The target is a DUF4180 domain-containing protein from Betaproteobacteria.

Target sequence: MQQTGLIECRAGVQRLEQALELVALCGEHDAPRLLLLEDALPADFFELSSRFAGEFIQKLVNYRIAVAGVFADGNAHGERFGEYLREARHGRQFRAFDEREAALTWLAAQH

Starting minibinder sequence: SISLGEPLIARFARILIREYKREIARGGEEIRISEENRGEVERLAEEIIRTASEEQIEELIEIFRFMLPGKVSEQLLELAEYLREVIRERDRRQ

A model of the two together, with the target as the first chain:
């Protein structure tokens, strides 16, 4: 964790219900800001037909957690996911970035 | 800006987590709802009983289950499980 009020998720997401674990963690640490690194995310996150990404992110956003995802190469996970990321680069509650520092800057400005 | 779409369960959870942390910080073993939040907590509980789905209350239970074990977190879990039973009874009568 680099800033007050922020949790960085670097690894370990395997199941959808772990979004609620992050909600609990964010609540316990007064961290309404979450940074998701792509290495933390399971294969299903990148397969849009699984609905994992949409449901996972929606649970976090429902609890008023600002979420930034860092994806170094937006095309690395296929064209459909690349399109999702291009739209997410303009998101208000969840936003995608290609660099960690840009994501942190955006998260710091939320509220 | 205020999120107009904040789910009832999420607002309830956030307030209770704040009260949990307050109690932990003062070393207590029994959750206390602050005077400033008591009315809102009661109002939200009544609305949850009236309108929440079983899925929404299961979400609350799961959040509290992820919190560290202890007397205060057990009380939050017991509250959520009680609400689940009230909702199940409501749904059986509809």
């Amino acid at each position: 964790m680099q800033q007050t009020g922020l949790i960085e998720c670097r690894a370990g997401v395997q199941r959808l219900e772990q979004a609620l674990e992050l909600v609990a963690l964010c609540g316990e640490h007064d961290a309404p800001r979450l940074l998701l690194l792509e290495d933390a995310l399971p294969a299903d996150f990148f397969e849009l037909s699984s609905r994992f990404a949409g449901e996972f992110i929606q649970k976090l956003v429902n609890y008023r957690i600002a979420v930034a995802g860092v994806f170094a190469d937006g095309n690395a996970h296929g064209e459909r996911f690349g399109e999702y990321l291009r739209e997410a680069r303009h998101g208000r509650q969840f936003r995608a970035f290609d660099e960690r520092e840009a994501a942190l800057t955006w998260l710091a400005a939320q509220h | 800006s205020i999120s107009l779409g904040e789910p009832l369960i999420a607002r309830f959870a956030r307030i209770l987590i704040r009260e949990y942390k307050r109690e932990i910080a003062r070393g207590g073993e029994e959750i206390r709802i602050s005077e400033e939040n008591r009315g809102e907590v009661e109002r939200l509980a009544e609305e949850i009983i009236r309108t929440a789905s079983e899925e929404q209350i299961e979400e609350l239970i799961e959040i509290f289950r992820f919190m560290l074990p202890g007397k205060v977190s057990e009380q939050l879990l017991e509250l959520a499980e009680y609400l689940r039973e009230v909702i199940r009874e409501r749904d059986r009568r509809q």

All structures and outcomes here are computed predictions, and experiments might show different effects on binding.

## Candidate 1: L68Y

The binder mutation L68Y scores about level with the starting design and is not kept. The leucine, in a loop, only grazes target E28, while the tyrosine hydrogen-bonds to it through the backbone. Such a bond needs no aromatic ring, which may be why the larger side chain brings no advantage.

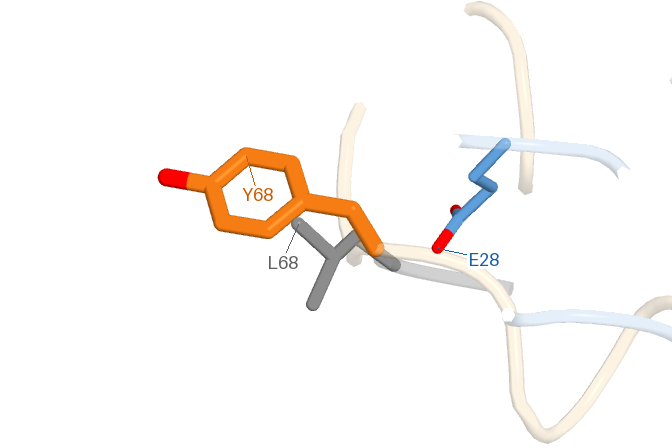
L68Y beside target E28, with the old side chain in gray, the new one in orange and the target in blue. Dashes in these pictures mark polar contacts in a single prediction; the text counts only contacts that most of the models share.

## Candidate 2: K21R and F66L

Together, K21R and F66L give a large predicted gain, and both are carried forward. In helix 1, arginine keeps the lysine's hydrogen bond to the backbone of target G27 and its salt bridge with target D30, while its packing shifts from target E28 to D30. In helix 3, leucine lies against target L20 and E21, as phenylalanine did. Binder R14 also gains contact with target R64.

Arginine's broad guanidinium group may serve a backbone carbonyl and a carboxylate at once more easily than lysine's amine, and leucine may fit its patch more neatly. Neither mutation is tested alone, so the credit belongs to the pair.

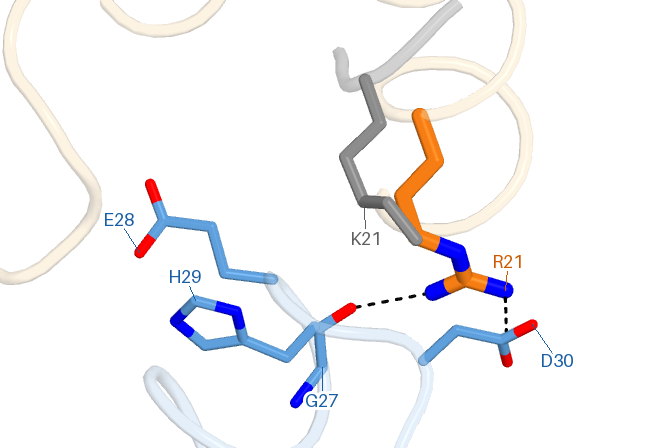
K21R with target G27, E28, H29 and D30.

## Candidate 3: R14K

R14K ranks far worse than the best design so far. The helix 1 arginine rests against target Y63 and R64, despite sharing the latter's charge, and with lysine the binder has no reliable placement. Since the charge is unchanged, the flat guanidinium group, which can stack on rings and other arginines, is probably what matters.

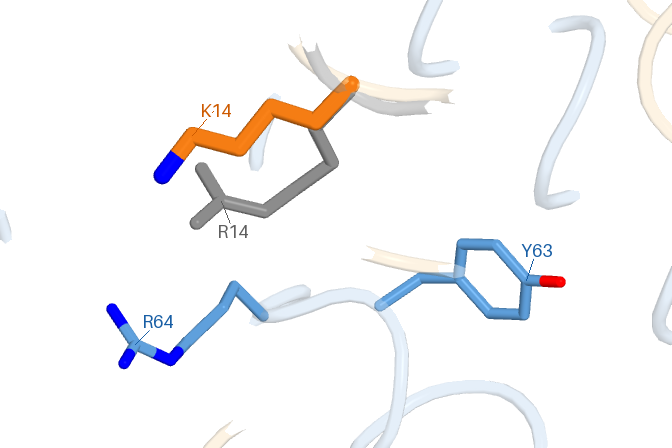
R14K, overlaid on the earlier design's pose, with target Y63 and R64.

## Candidate 4: I9L

A large predicted loss follows from I9L. The isoleucine in helix 1 only brushes target Y63, yet its isomer leaves the arrangement of the complex uncertain. So slight a contact does not explain the result.

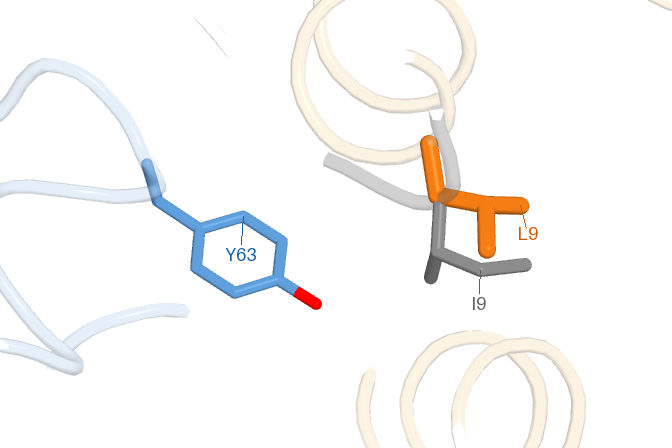
I9L near target Y63.

## Candidate 5: A10M

With A10M, the binder scores far below the best design so far. The alanine's methyl group projects from helix 1 against target Y63, whereas the methionine variant finds no dependable pose. There may be too little room here for a long side chain, even a flexible, nonpolar one.

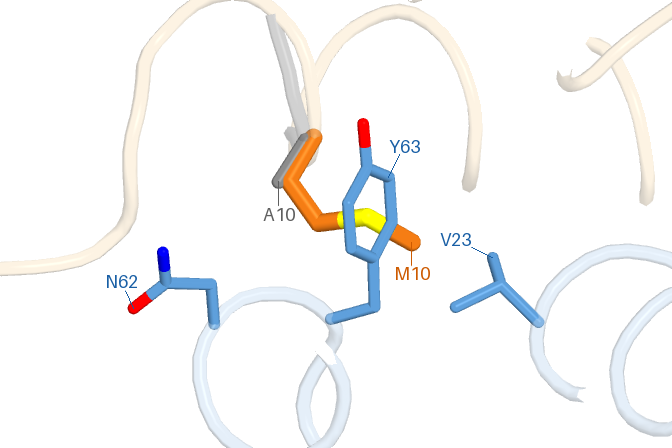
A10M, superimposed on the earlier design's pose, with target V23, N62 and Y63.

## Candidate 6: A10W

A10W is also far inferior by the score. A bulky indole replaces the methyl group beside target Y63, and the binder can no longer be placed with confidence. As with methionine, crowding is the likely cause, outweighing any chance of aromatic stacking.

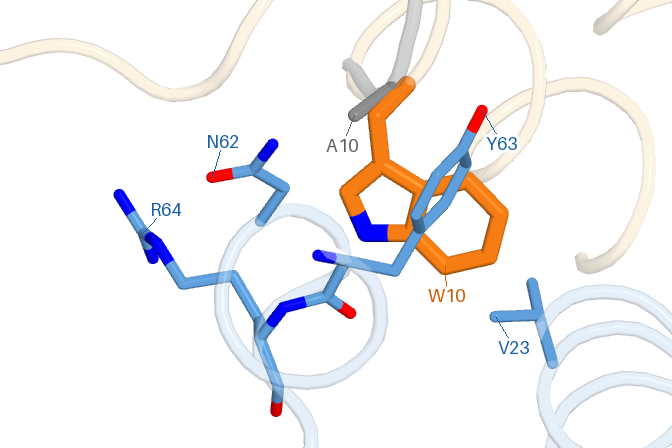
A10W, overlaid on the earlier design's pose, with target V23, N62, Y63 and R64.

## Candidate 7: M67K

M67K brings a large predicted loss. The loop methionine leans on target E28, and although lysine could in principle pair with that acid, no convincing complex emerges. An uncharged side chain may better suit the nearby nonpolar target residues A24 and L25.

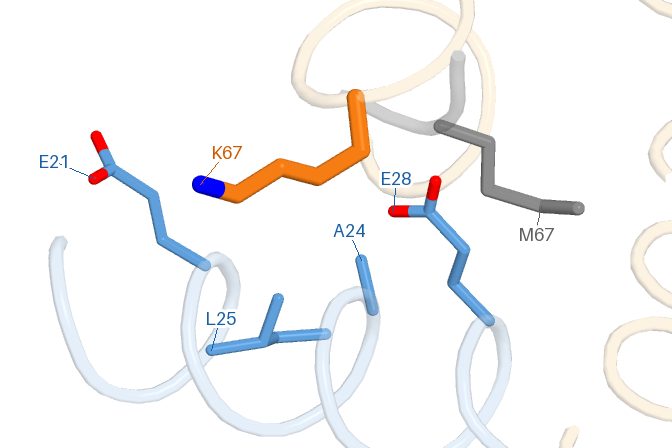
M67K with target E21, A24, L25 and E28.

## Candidate 8: A10D

The A10D candidate ranks far worse than the best design so far. Alanine's contact with target Y63 gives way to an unresolved interface. Aspartate is both larger and charged, and stripping water from its carboxylate in a tight space would probably be costly.

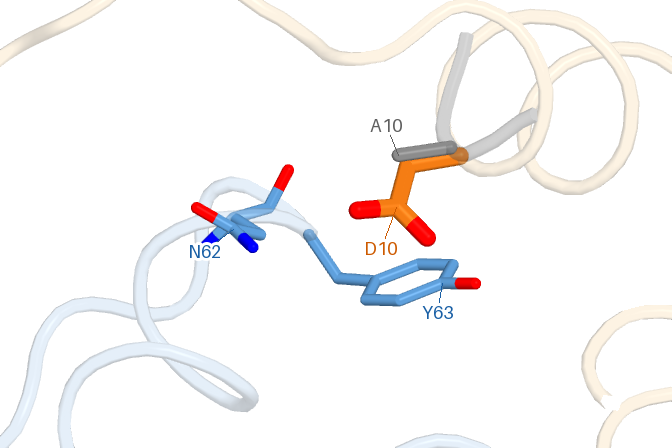
A10D, placed on the earlier design's pose, with target N62 and Y63.

## Candidate 9: E59D and M67K

The combination of E59D and M67K scores far below the best design so far. Binder E59, in helix 3, touches target L20, forms a salt bridge with target K59 and hydrogen-bonds to target Y63, while binder M67 meets target E28. The double mutant has no trustworthy pose. Aspartate may be too short to reach both polar partners, but M67K alone already causes a large loss, so the effect of E59D is unknown.

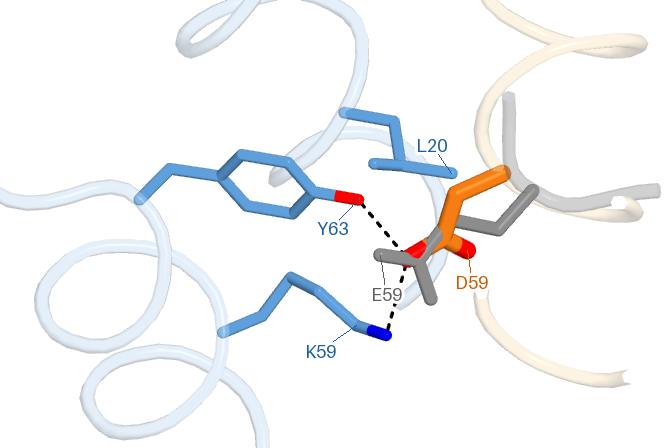
E59D with target L20, K59 and Y63.

## Candidate 10: P7A and A10D

Pairing P7A with A10D produces a large predicted loss. The loop proline sits against target N62 and the alanine against target Y63, but after mutation the binder's position is in doubt. A10D is enough to account for this, leaving the proline's importance open.

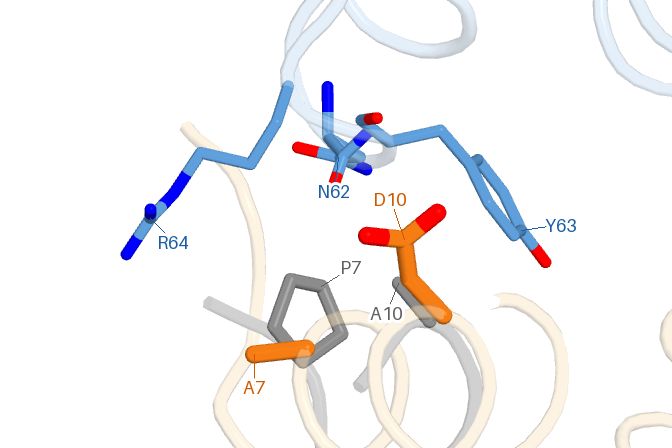
P7A and A10D, overlaid on the earlier design's pose, with target N62, Y63 and R64.

## Candidate 11: L68K

L68K ranks better and joins K21R and F66L in the best design so far. By this stage the loop leucine already has a backbone hydrogen bond to target E28, and lysine preserves it. No new contact explains the gain, though a polar, positive side chain may be more comfortable than leucine beside this acid.

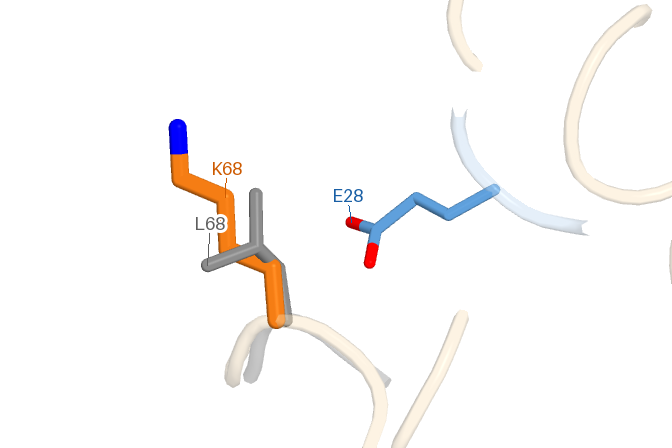
L68K beside target E28.

## Candidate 12: R14M and I17E

By the score, R14M with I17E is far inferior. In helix 1, R14 lies along target Y63 and R64, and I17 covers target G27; their replacements yield no well-defined complex. Losing the guanidinium group could be responsible, as could bringing a negative charge toward target E28. The two effects cannot be separated.

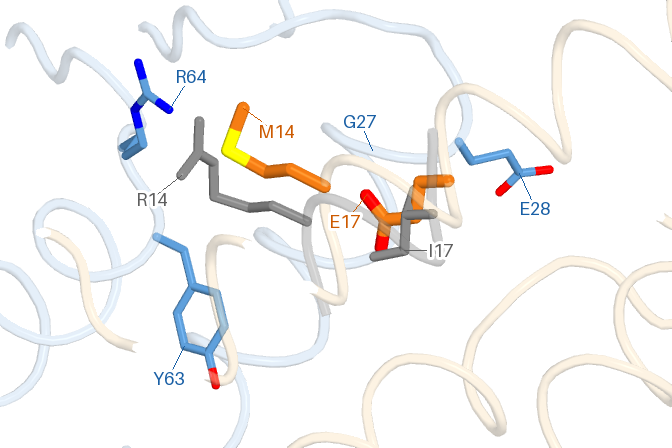
R14M and I17E with target G27, E28, Y63 and R64.

## Candidate 13: R21Y and K68L

R21Y combined with the reversion K68L ranks far worse. Binder R21 bonds to the target's G27 backbone and D30 carboxylate, and binder K68 has its backbone bond to target E28, but the variant cannot be docked reliably. Leucine at position 68 allowed a defined complex earlier, so suspicion falls mainly on tyrosine, which cannot replace the salt bridge.

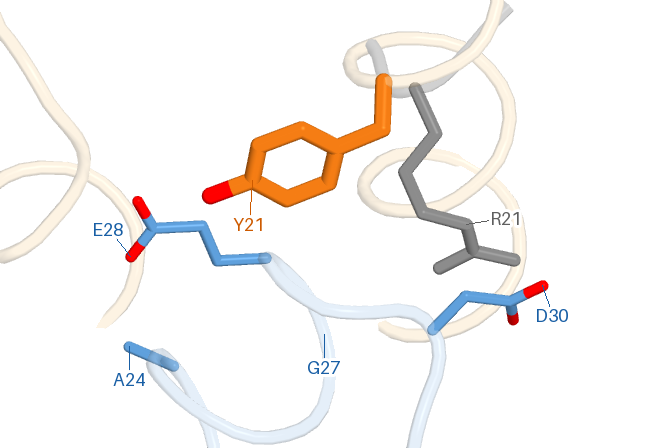
R21Y with target A24, G27, E28 and D30.

## Candidate 14: R14Q

R14Q scores below the best design so far. Glutamine stays against target R64 and trades arginine's packing with target Y63 for a hydrogen bond to that residue's backbone. Elsewhere, binder E6 loses its salt bridge with target R64. Removing the repulsion between two arginines apparently does not repay these losses.

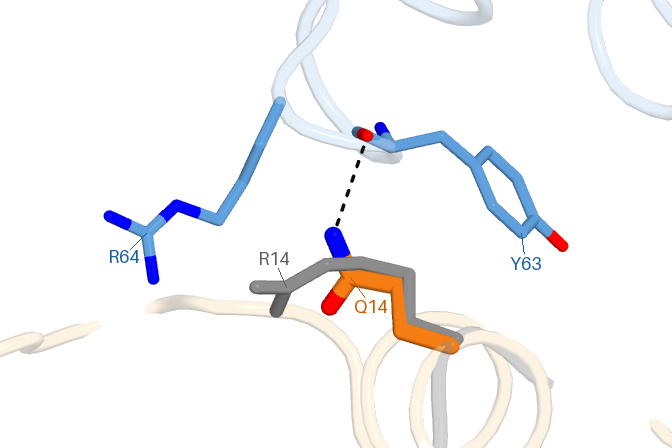
R14Q with target Y63 and R64.

## Candidate 15: R14V

The outcome for R14V is a predicted loss. Valine retains contact with target Y63 but not R64, while binder A10 gains contact with target N62 and binder A13 with target Y63. These additions seem a poor substitute for arginine's reach across both Y63 and R64.

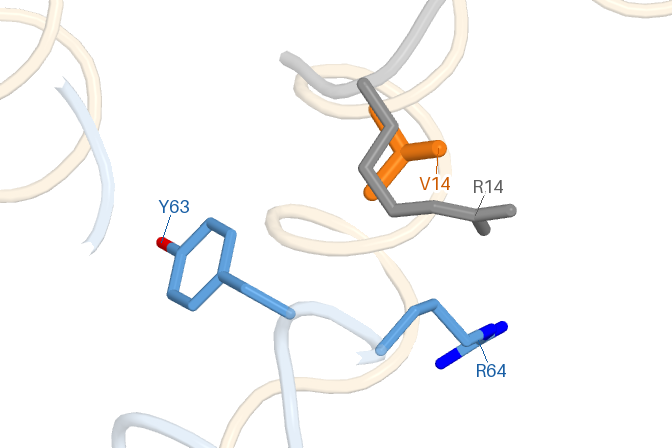
R14V with target Y63 and R64.

## Candidate 16: K68S

K68S scores above the best design so far and is kept. Serine preserves the backbone hydrogen bond to target E28 and adds one from its side chain. A short hydroxyl donor close to the main chain appears to suit this carboxylate better than a charge at the end of a flexible lysine.

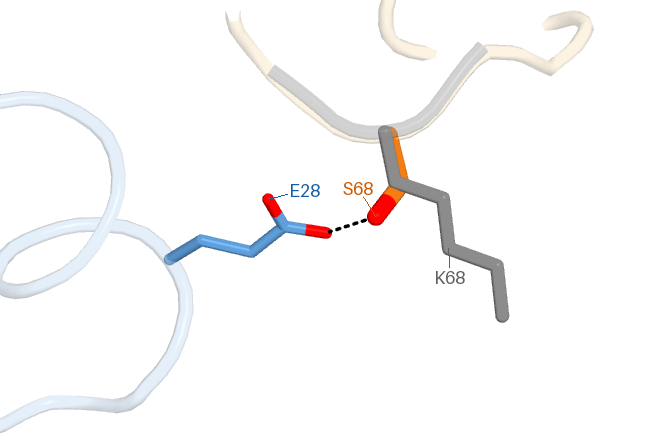
K68S beside target E28.

## Candidate 17: E6W and A10S

E6W and A10S together rank far worse. The loop glutamate's salt bridge with target R64 disappears, and tryptophan finds no lasting partner. Serine remains against target Y63 and adds a hydrogen bond to the backbone of target N62, but binder P7 loses its contact with N62. The missing salt bridge is a plausible cause, although serine may contribute.

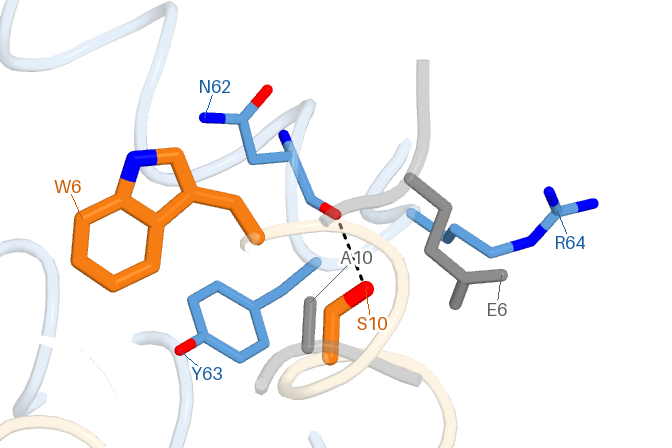
E6W and A10S with target N62, Y63 and R64.

## What the predictions favor

The best design overall is candidate 16, which carries K21R, F66L and L68S relative to the start. It ranks far better than the starting design, and its interface is predicted with confidence.

Final sequence: SISLGEPLIARFARILIREYRREIARGGEEIRISEENRGEVERLAEEIIRTASEEQIEELIEIFRLMSPGKVSEQLLELAEYLREVIRERDRRQ

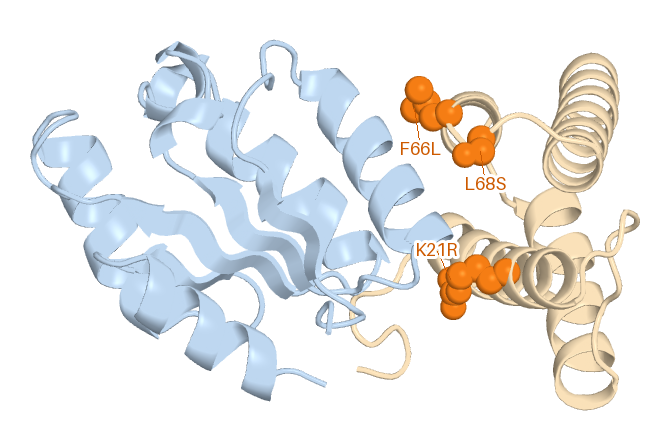
The final complex, with the target in pale blue, the binder in pale orange and the side chains that differ from the start as orange spheres.

The predictions favor a nonpolar center flanked by well-matched polar groups. Binder I63 covers target L20, V23, A24 and Y63, with binder E62 and L66 also meeting L20 and binder I17 lying over target G27. On the target's acidic side, they favor arginine at binder position 21 to bridge target G27 and D30, and a small hydrogen-bond donor at position 68 for target E28, which also bonds to binder Y20 in the final model.

Around target Y63 and R64, the preferred binder residues are alanine at position 10 and arginine at 14, while glutamates at 6 and 59 pair with target R64 and K59, respectively. The predictions disfavor bulk or negative charge at binder position 10, lysine at 67, and glutamine or valine at 14. Even the conservative mutations R14K and I9L carry large predicted losses, so chemical resemblance alone is a poor guide to substitution here.